Side-chain swaps in a nanobody against a Cro/C1-type HTH protein

The starting design was a 119-residue nanobody, sitting with all three CDRs against a mostly helical face of its target, a Cro/C1-type HTH DNA-binding domain-containing protein. Every structure and effect on binding here was computed, not measured.

Target: MDGMDIKIAISLNKLLVASKIFKKIDDKLDPIATSYNKIALDADIRKATVSDTFNSKSIPRSTTLILIVEAMGYKLYDFAKIYDSITNDEILEFEKSITKH

Starting nanobody: QVQLVESGGGLVQAGGSLRLSCAASGYISDSYIMGWYRQAPGKERELVAGILEVIDKTYYADSVKGRFTISRDNAKNTVYLQMNSLKPEDTAVYYCAAFKLLSFLPDYWGQGTQVTVSS

Co-folded model of the target and the binder:
């Protein structure tokens, strides 16, 4: 399994979750799918592209990745710092969570 | 396994200051959010301050902005909450918490430390 798509997904999910915990996004009104809609609108990309990237169903183009990160209000180096911190245990935990239905 | 242990709580007069400490035993990634929650009697537990060290982001509840400061000392594996200009409504049990950010719930909690602010 290519771990890069999973590390990208984990890093983006950590940024989104952090935004909701710090109340930068209204978490009372926003299920995960609604958050993808807001990101897609702000980034001017398809919702399916956002969803597939967050769920490790595809490897994003570099421009798509940058647009998603910026749409959440972060800089690319914020994503890079999170990405470099991802452990093998976190990869295994995420893989288990996405294979459940 | 991570254990979080709070200290520094106590009784203080309104207008005073306290510094809470949260020492972690075990690995705490820079990509975890470290946070301080509080719970007053009869109230729900609320997040008062948080820090995501790896990207230098902090959070403060509106009720504590300008009065409370969260900081992290990675060398000591410790998180601090400096509480200034304390008010009676700050009276609560204060809990340290850590998020791995794989869900919206903290993965680790401390036991809590009582802060009582008398008028």
């Amino acid at each position: 399994m290519d771990g890069m798509d999973i590390k990208i997904a984990i890093s983006l999910n950590k940024l989104l979750v952090a935004s909701k915990i710090f109340k930068k996004i209204d978490d009372k009104l926003d299920p995960i799918a609604t958050s993808y809609n807001k990101i897609a609108l702000d980034a001017d990309i398809r919702k399916a592209t956002v969803s597939d990237t967050f769920n490790s169903k595809s490897i994003p183009r570099s421009t798509t990745l940058i647009l998603i990160v910026e749409a959440m209000g972060y800089k690319l180096y914020d994503f890079a710092k999170i990405y470099d911190s991802i452990t093998n245990d976190e990869i295994l935990e995420f893989e288990k969570s996405i294979t459940k239905h | 396994q991570v254990q979080l242990v709070e200290s520094g709580g106590g009784l203080v007069q309104a207008g005073g200051s306290l510094r809470l400490s949260c020492a972690a035993s075990g690995y705490i990634s820079d990509s975890y959010i470290m946070g301080w929650y509080r719970q007053a009697p009869g109230k729900e537990r609320e997040l008062v301050a948080g820090i995501l060290e790896v990207i230098d982001k902090t959070y403060y509840a509106d009720s504590v902005k300008g009065r409370f400061t969260i900081s992290r000392d990675n060398a000591k594996n410790t998180v601090y909450l400096q509480m200034n200009s304390l008010k009676p409504e700050d009276t609560a049990v204060y809990y340290c918490a850590a998020f791995k950010l794989l869900s919206f719930l903290p993965d680790y909690w401390g036991q809590g430390t009582q802060v009582t602010v008398s008028s």

Numbering is sequential along each chain, with no antibody scheme. The binder's I33, Y59 and F99 covered a hydrophobic patch at target A18, I21 and F22. Its V54 and I55 lay around target I82, while its K100 and L101 met target K14. Each step was made on the best design so far, called the reference. Swaps always name binder residues, and the partners they touch belong to the target.

The first step was Y32F/G50L/K57T. Y32 had grazed target E90, and G50 and K57 had grazed F22. The variant was predicted to lower affinity. F32 lay against K14 and I82, and L50 against I21 and F22, but binder S31 lost its hydrogen bond to target S85. The new packing may have displaced existing contacts.

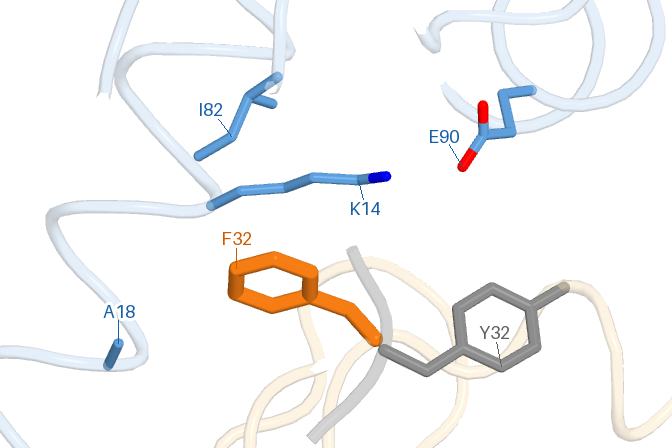
Y32F near target K14, I82 and E90, with the old side chain gray, the new one orange and target residues blue. Throughout, dashed lines are the polar contacts of just the one model drawn; the text follows the consensus of the predictions, so the two can differ.

Next came I33L/F99L, where both old residues rested on target I21, and I33 also on A18. The computed verdict was stabilizing for binding, so this became the reference. L33 moved onto F22, L99 only brushed I21, and binder L101 gained target V17. Less bulk at 99 may have let CDR3 settle, though neither swap was tested alone.

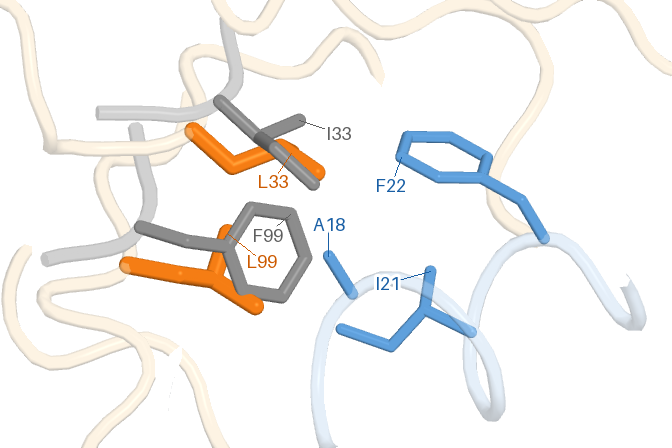
I33L/F99L beside target A18, I21 and F22.

L33E/V54Y changed the leucine on target F22 and the valine on K81 and I82. Against the reference, its modelled hold was far looser. The pose shifted, E33 had no steady partner, and Y54 hydrogen-bonded to the K14 backbone. A carboxylate probably suited the hydrophobic patch poorly, and the larger tyrosine may have contributed.

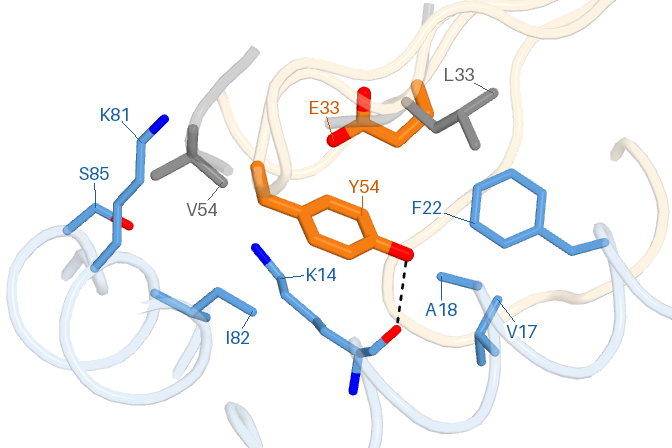
L33E/V54Y with target K14, F22, K81 and I82.

In L33I/K100N, the outgoing leucine touched target F22, while the lysine made a salt bridge to E93 and a backbone hydrogen bond to K14. The prediction classed it as affinity-lowering. I33 only skimmed I21 and N100 found no lasting contact, so loosening both spots together may explain it.

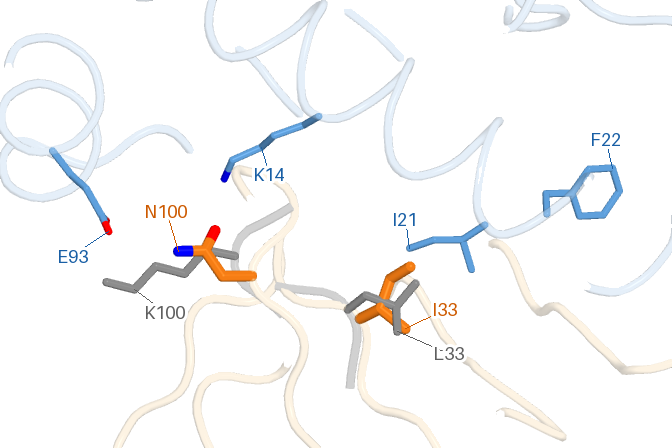
L33I/K100N with target K14, I21, F22 and E93.

I55L/Y59W replaced an isoleucine on target Y74 and D78 and a tyrosine on F22. The change came out neutral for predicted binding and was not kept. Those contacts survived, with L55 adding I82, suggesting that both sites tolerated similar chemistry.

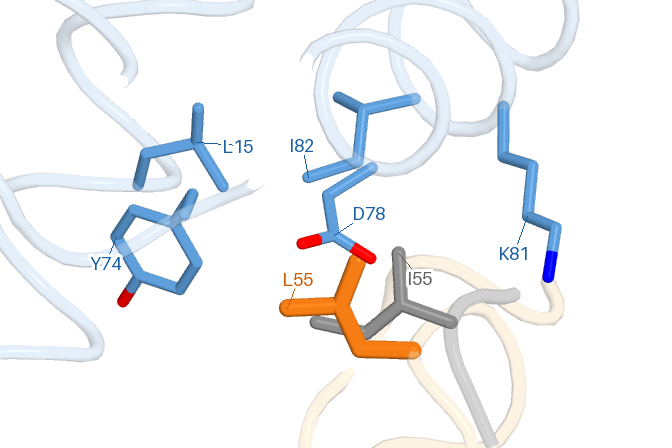
I55L among target Y74, D78 and I82.

Y32F/G50S altered a tyrosine that grazed target E90 and a glycine with no steady contact. The expected grip was looser than the reference's. F32 settled on K14 and V17, S50 brushed I21 and F22, and in the shifted pose binder L101 lost target K14 and V17. Both Y32F variants put the ring on K14, where it may have disturbed its neighbours.

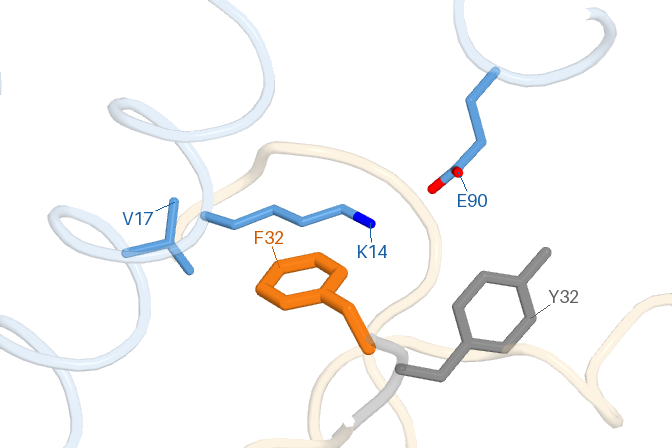
Y32F with target K14, V17 and E90.

Before Y59T/L101I/F104W, Y59 sat on target F22, L101 on K14 and V17, and F104 on V17 and K20. This variant was computed to reduce affinity. T59 kept F22 and added I25, but I101 lost V17 and W104 made only glancing contacts. A poorer CDR3 fit seemed the likeliest cause.

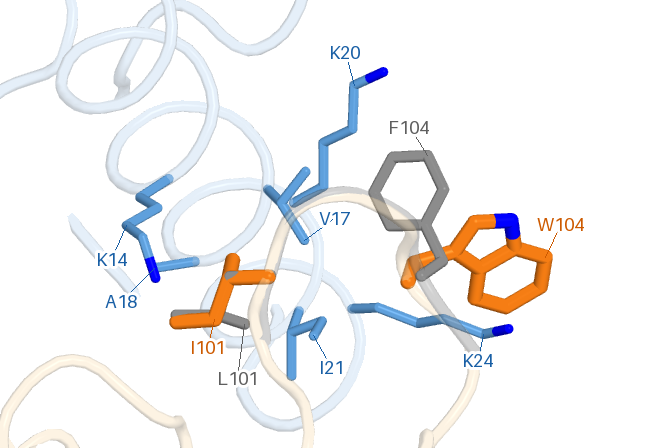
L101I/F104W near target K14, V17, K20 and K24.

S29G/K100A removed a serine that brushed target S85 and the lysine bonded to K14 and E93. The modelled effect on binding was stabilizing, and both swaps were carried forward. G29 had no steady contact and A100 just reached V17. Elsewhere, binder D30 gained target S85, binder S31 hydrogen-bonded to E90, and binder L33 added A18, while binder F104 left V17 and K20. Smaller residues may have let the loops rearrange enough to outweigh the lost salt bridge.

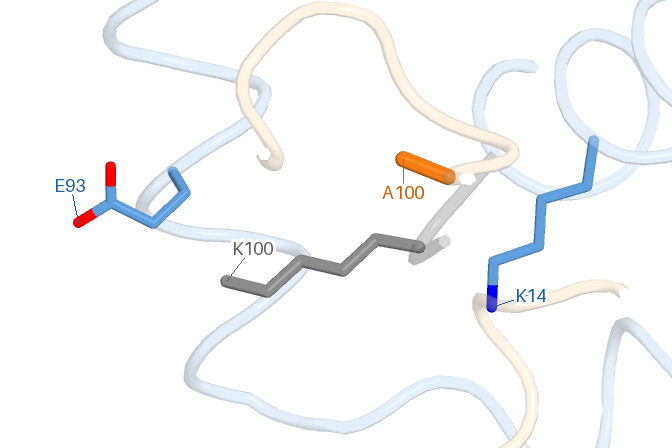
K100A with target K14 and E93.

L101I/L102M changed one leucine on target K14, V17 and A18 and another on I10 and K14. Judged against the new reference, the predicted hold was far looser. Both positions kept their partners, M102 added E90, and binder L33 lost target A18. Those small differences did not explain so large a drop.

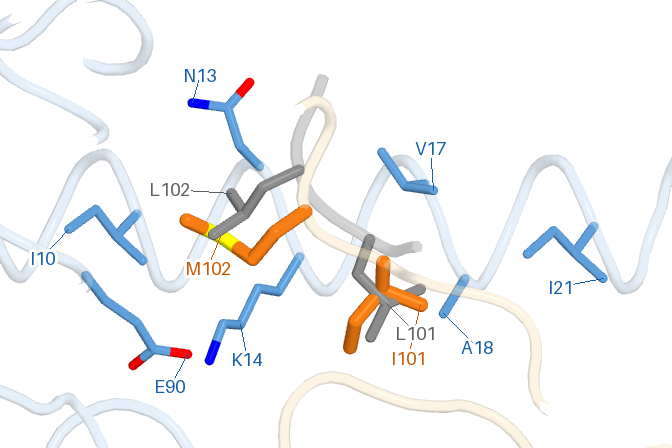
L101I/L102M against target I10, K14, V17, A18 and E90.

In L33I/T58A/S103P, L33 had covered target A18, I21 and F22, while T58 and S103 had no steady partners. The variant was predicted to enhance affinity and became the reference. I33 covered the same patch, A58 and P103 stayed off the target, and binder D62 gained a salt bridge to target K28. Proline may have stiffened CDR3 usefully, but no single swap could be credited.

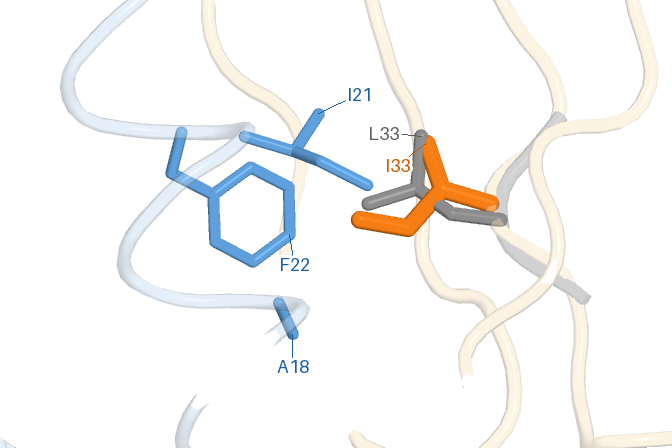
L33I over target A18, I21 and F22.

Y59Q/F104Y exchanged a tyrosine on target F22 and L29 and a phenylalanine now on E93 and F94. The computed verdict on binding was neutral, and the reference stayed. Q59 added I25 and D26, and Y104 added S97. Position 59 apparently did not require a ring.

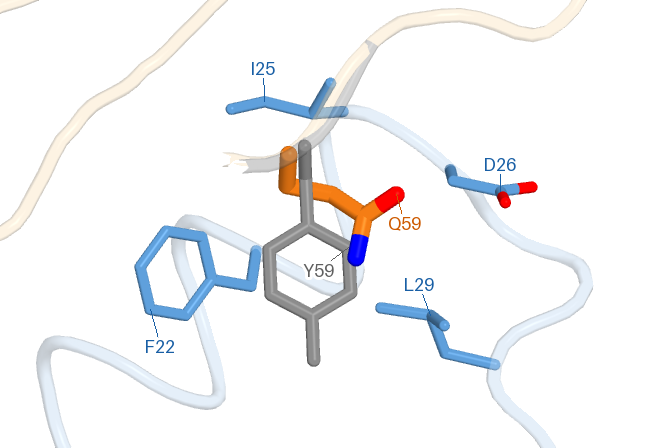
Y59Q with target F22, I25, D26 and L29.

Before I55S/A100L/L102K, I55 lay against target Y74, D78, K81 and I82, A100 grazed V17, and L102 rested on I10 and K14. The modelled grip was much weaker than the reference's. S55 hydrogen-bonded to D78, L100 still only grazed V17, and K102 formed salt bridges with E90 and E93, while binder F104 lost target E93 and F94. The polar bonds probably could not repay the lost hydrophobic packing.

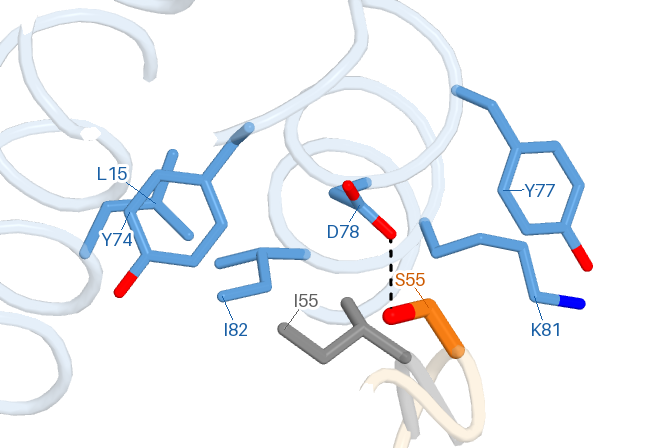
I55S among target Y74, Y77, D78, K81 and I82.

L99V/F104Y swapped the leucine on target I21 and the phenylalanine on E93 and F94. It was classed as lowering predicted affinity. V99 kept I21 and Y104 added S97, but binder D62 lost its bridge to target K28. Since F104Y had appeared in a neutral pair, the shorter valine was the likelier cause.

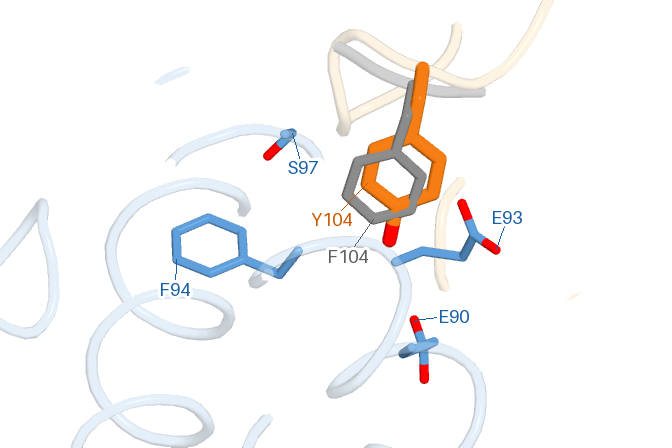
F104Y beside target E93, F94 and S97.

I33D/F104W replaced the isoleucine on target A18, I21 and F22, along with the ring on E93 and F94. The calculation found it strongly destabilizing for binding. D33 retained only I21, whereas W104 kept its partners and added S97. As with E33, placing a charge against nonpolar side chains was probably costly.

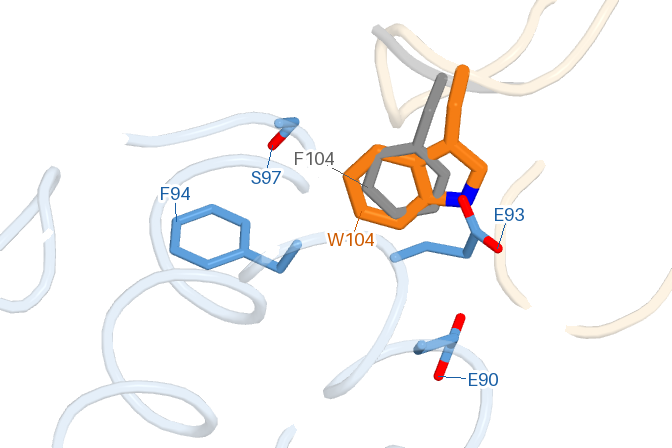
F104W beside target E93, F94 and S97.

In D30N/L101K, the aspartate had leaned on target S85 and the leucine on K14, V17 and A18. Relative to the reference, the expected hold was far looser. N30 hydrogen-bonded to K14 and S85, but K101 kept only K14. Losing nonpolar packing and setting one lysine beside another likely outweighed the new bonds.

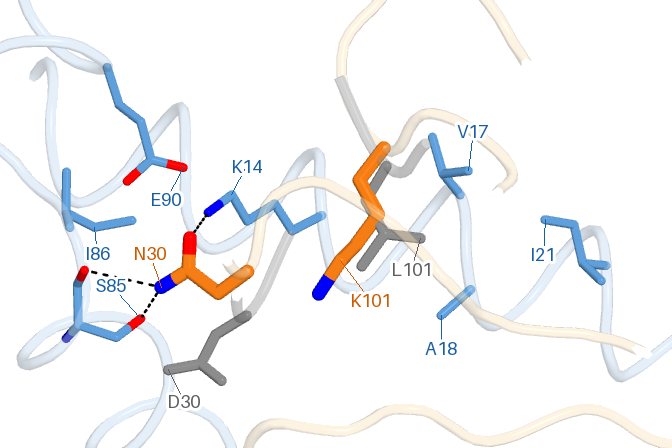
D30N/L101K with target K14, V17, A18 and S85.

I33M/F104N again changed the residues covering target A18, I21 and F22, and E93 and F94. The variant was modelled as affinity-lowering. M33 kept its whole patch, but N104 only skimmed E93 and S97, and binder S31 lost a hydrogen bond to target K14. The missing aromatic contact with F94 was a plausible reason.

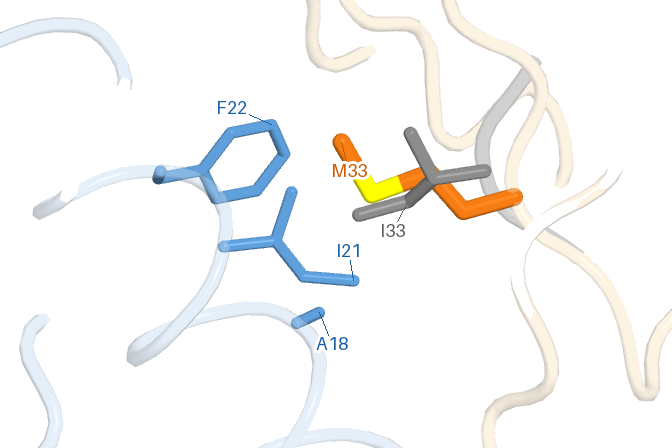
I33M over target A18, I21 and F22.

L99E/L101G/F104I altered L99 on target I21, L101 on K14, V17 and A18, and F104 on E93 and F94. The predicted verdict was heavily destabilizing for binding. E99 and G101 made only faint contacts, and I104 traded F94 for S97. CDR3 had probably given up too much hydrophobic surface.

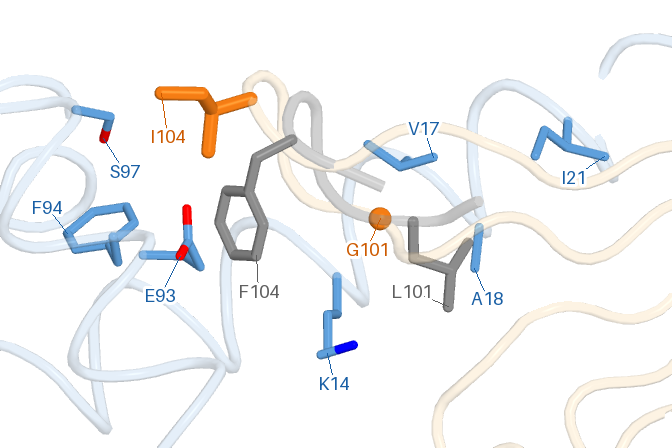
L101G/F104I with target K14, V17, A18, E93 and F94.

For I33T/L52I, I33 had covered target A18, I21 and F22, while L52 lightly touched A18, F22 and I82. The computed hold was looser than the reference's. I52 closed onto A18 and F22, but T33 kept only F22, and binder D62 lost target K28. Threonine was perhaps too small and polar for the patch.

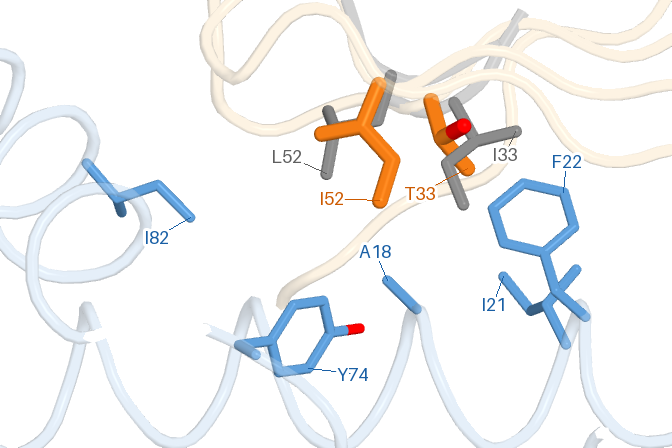
I33T/L52I near target A18, I21, F22 and I82.

The best design overall was the reference left by L33I/T58A/S103P. With position 33 back at isoleucine, it differed from the start by S29G/T58A/F99L/K100A/S103P. It was predicted to bind far better than the start, with a confidently modelled interface.

Final nanobody: QVQLVESGGGLVQAGGSLRLSCAASGYIGDSYIMGWYRQAPGKERELVAGILEVIDKAYYADSVKGRFTISRDNAKNTVYLQMNSLKPEDTAVYYCAALALLPFLPDYWGQGTQVTVSS

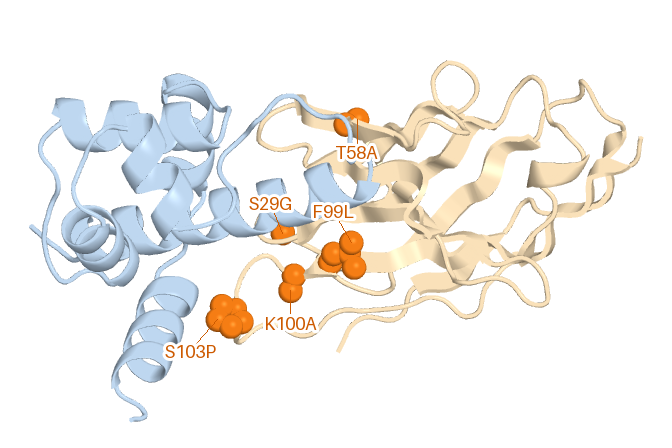
The final complex, with the target pale blue, the binder pale orange and side chains that differ from the start as orange spheres.

For this target, the predictions favored a hydrophobic centre. That meant isoleucine or leucine at binder 33 over target A18, I21 and F22, either of those at 55 by Y74 and I82, and leucines at 99, 101 and 102 along the target helix from I10 to I21. They also favored phenylalanine, or possibly tyrosine, at 104 against target F94, while 59 accepted several side chains. Around that centre, binder S31 hydrogen-bonded to target K14 and E90, and binder D62 and K65 formed salt bridges with target K28 and D26. Small residues at 29 and 100 and proline at 103 accompanied gains, perhaps through loop shape.

Since swaps always came in groups, these preferences are inferences. The clearest thing to avoid was charge in the hydrophobic centre: every variant with a charged residue at 33, 99, 101 or 102 was predicted to bind far worse, even when it added hydrogen bonds or salt bridges. The predictions also went against every variant carrying Y32F or L101I, conservative as those swaps looked.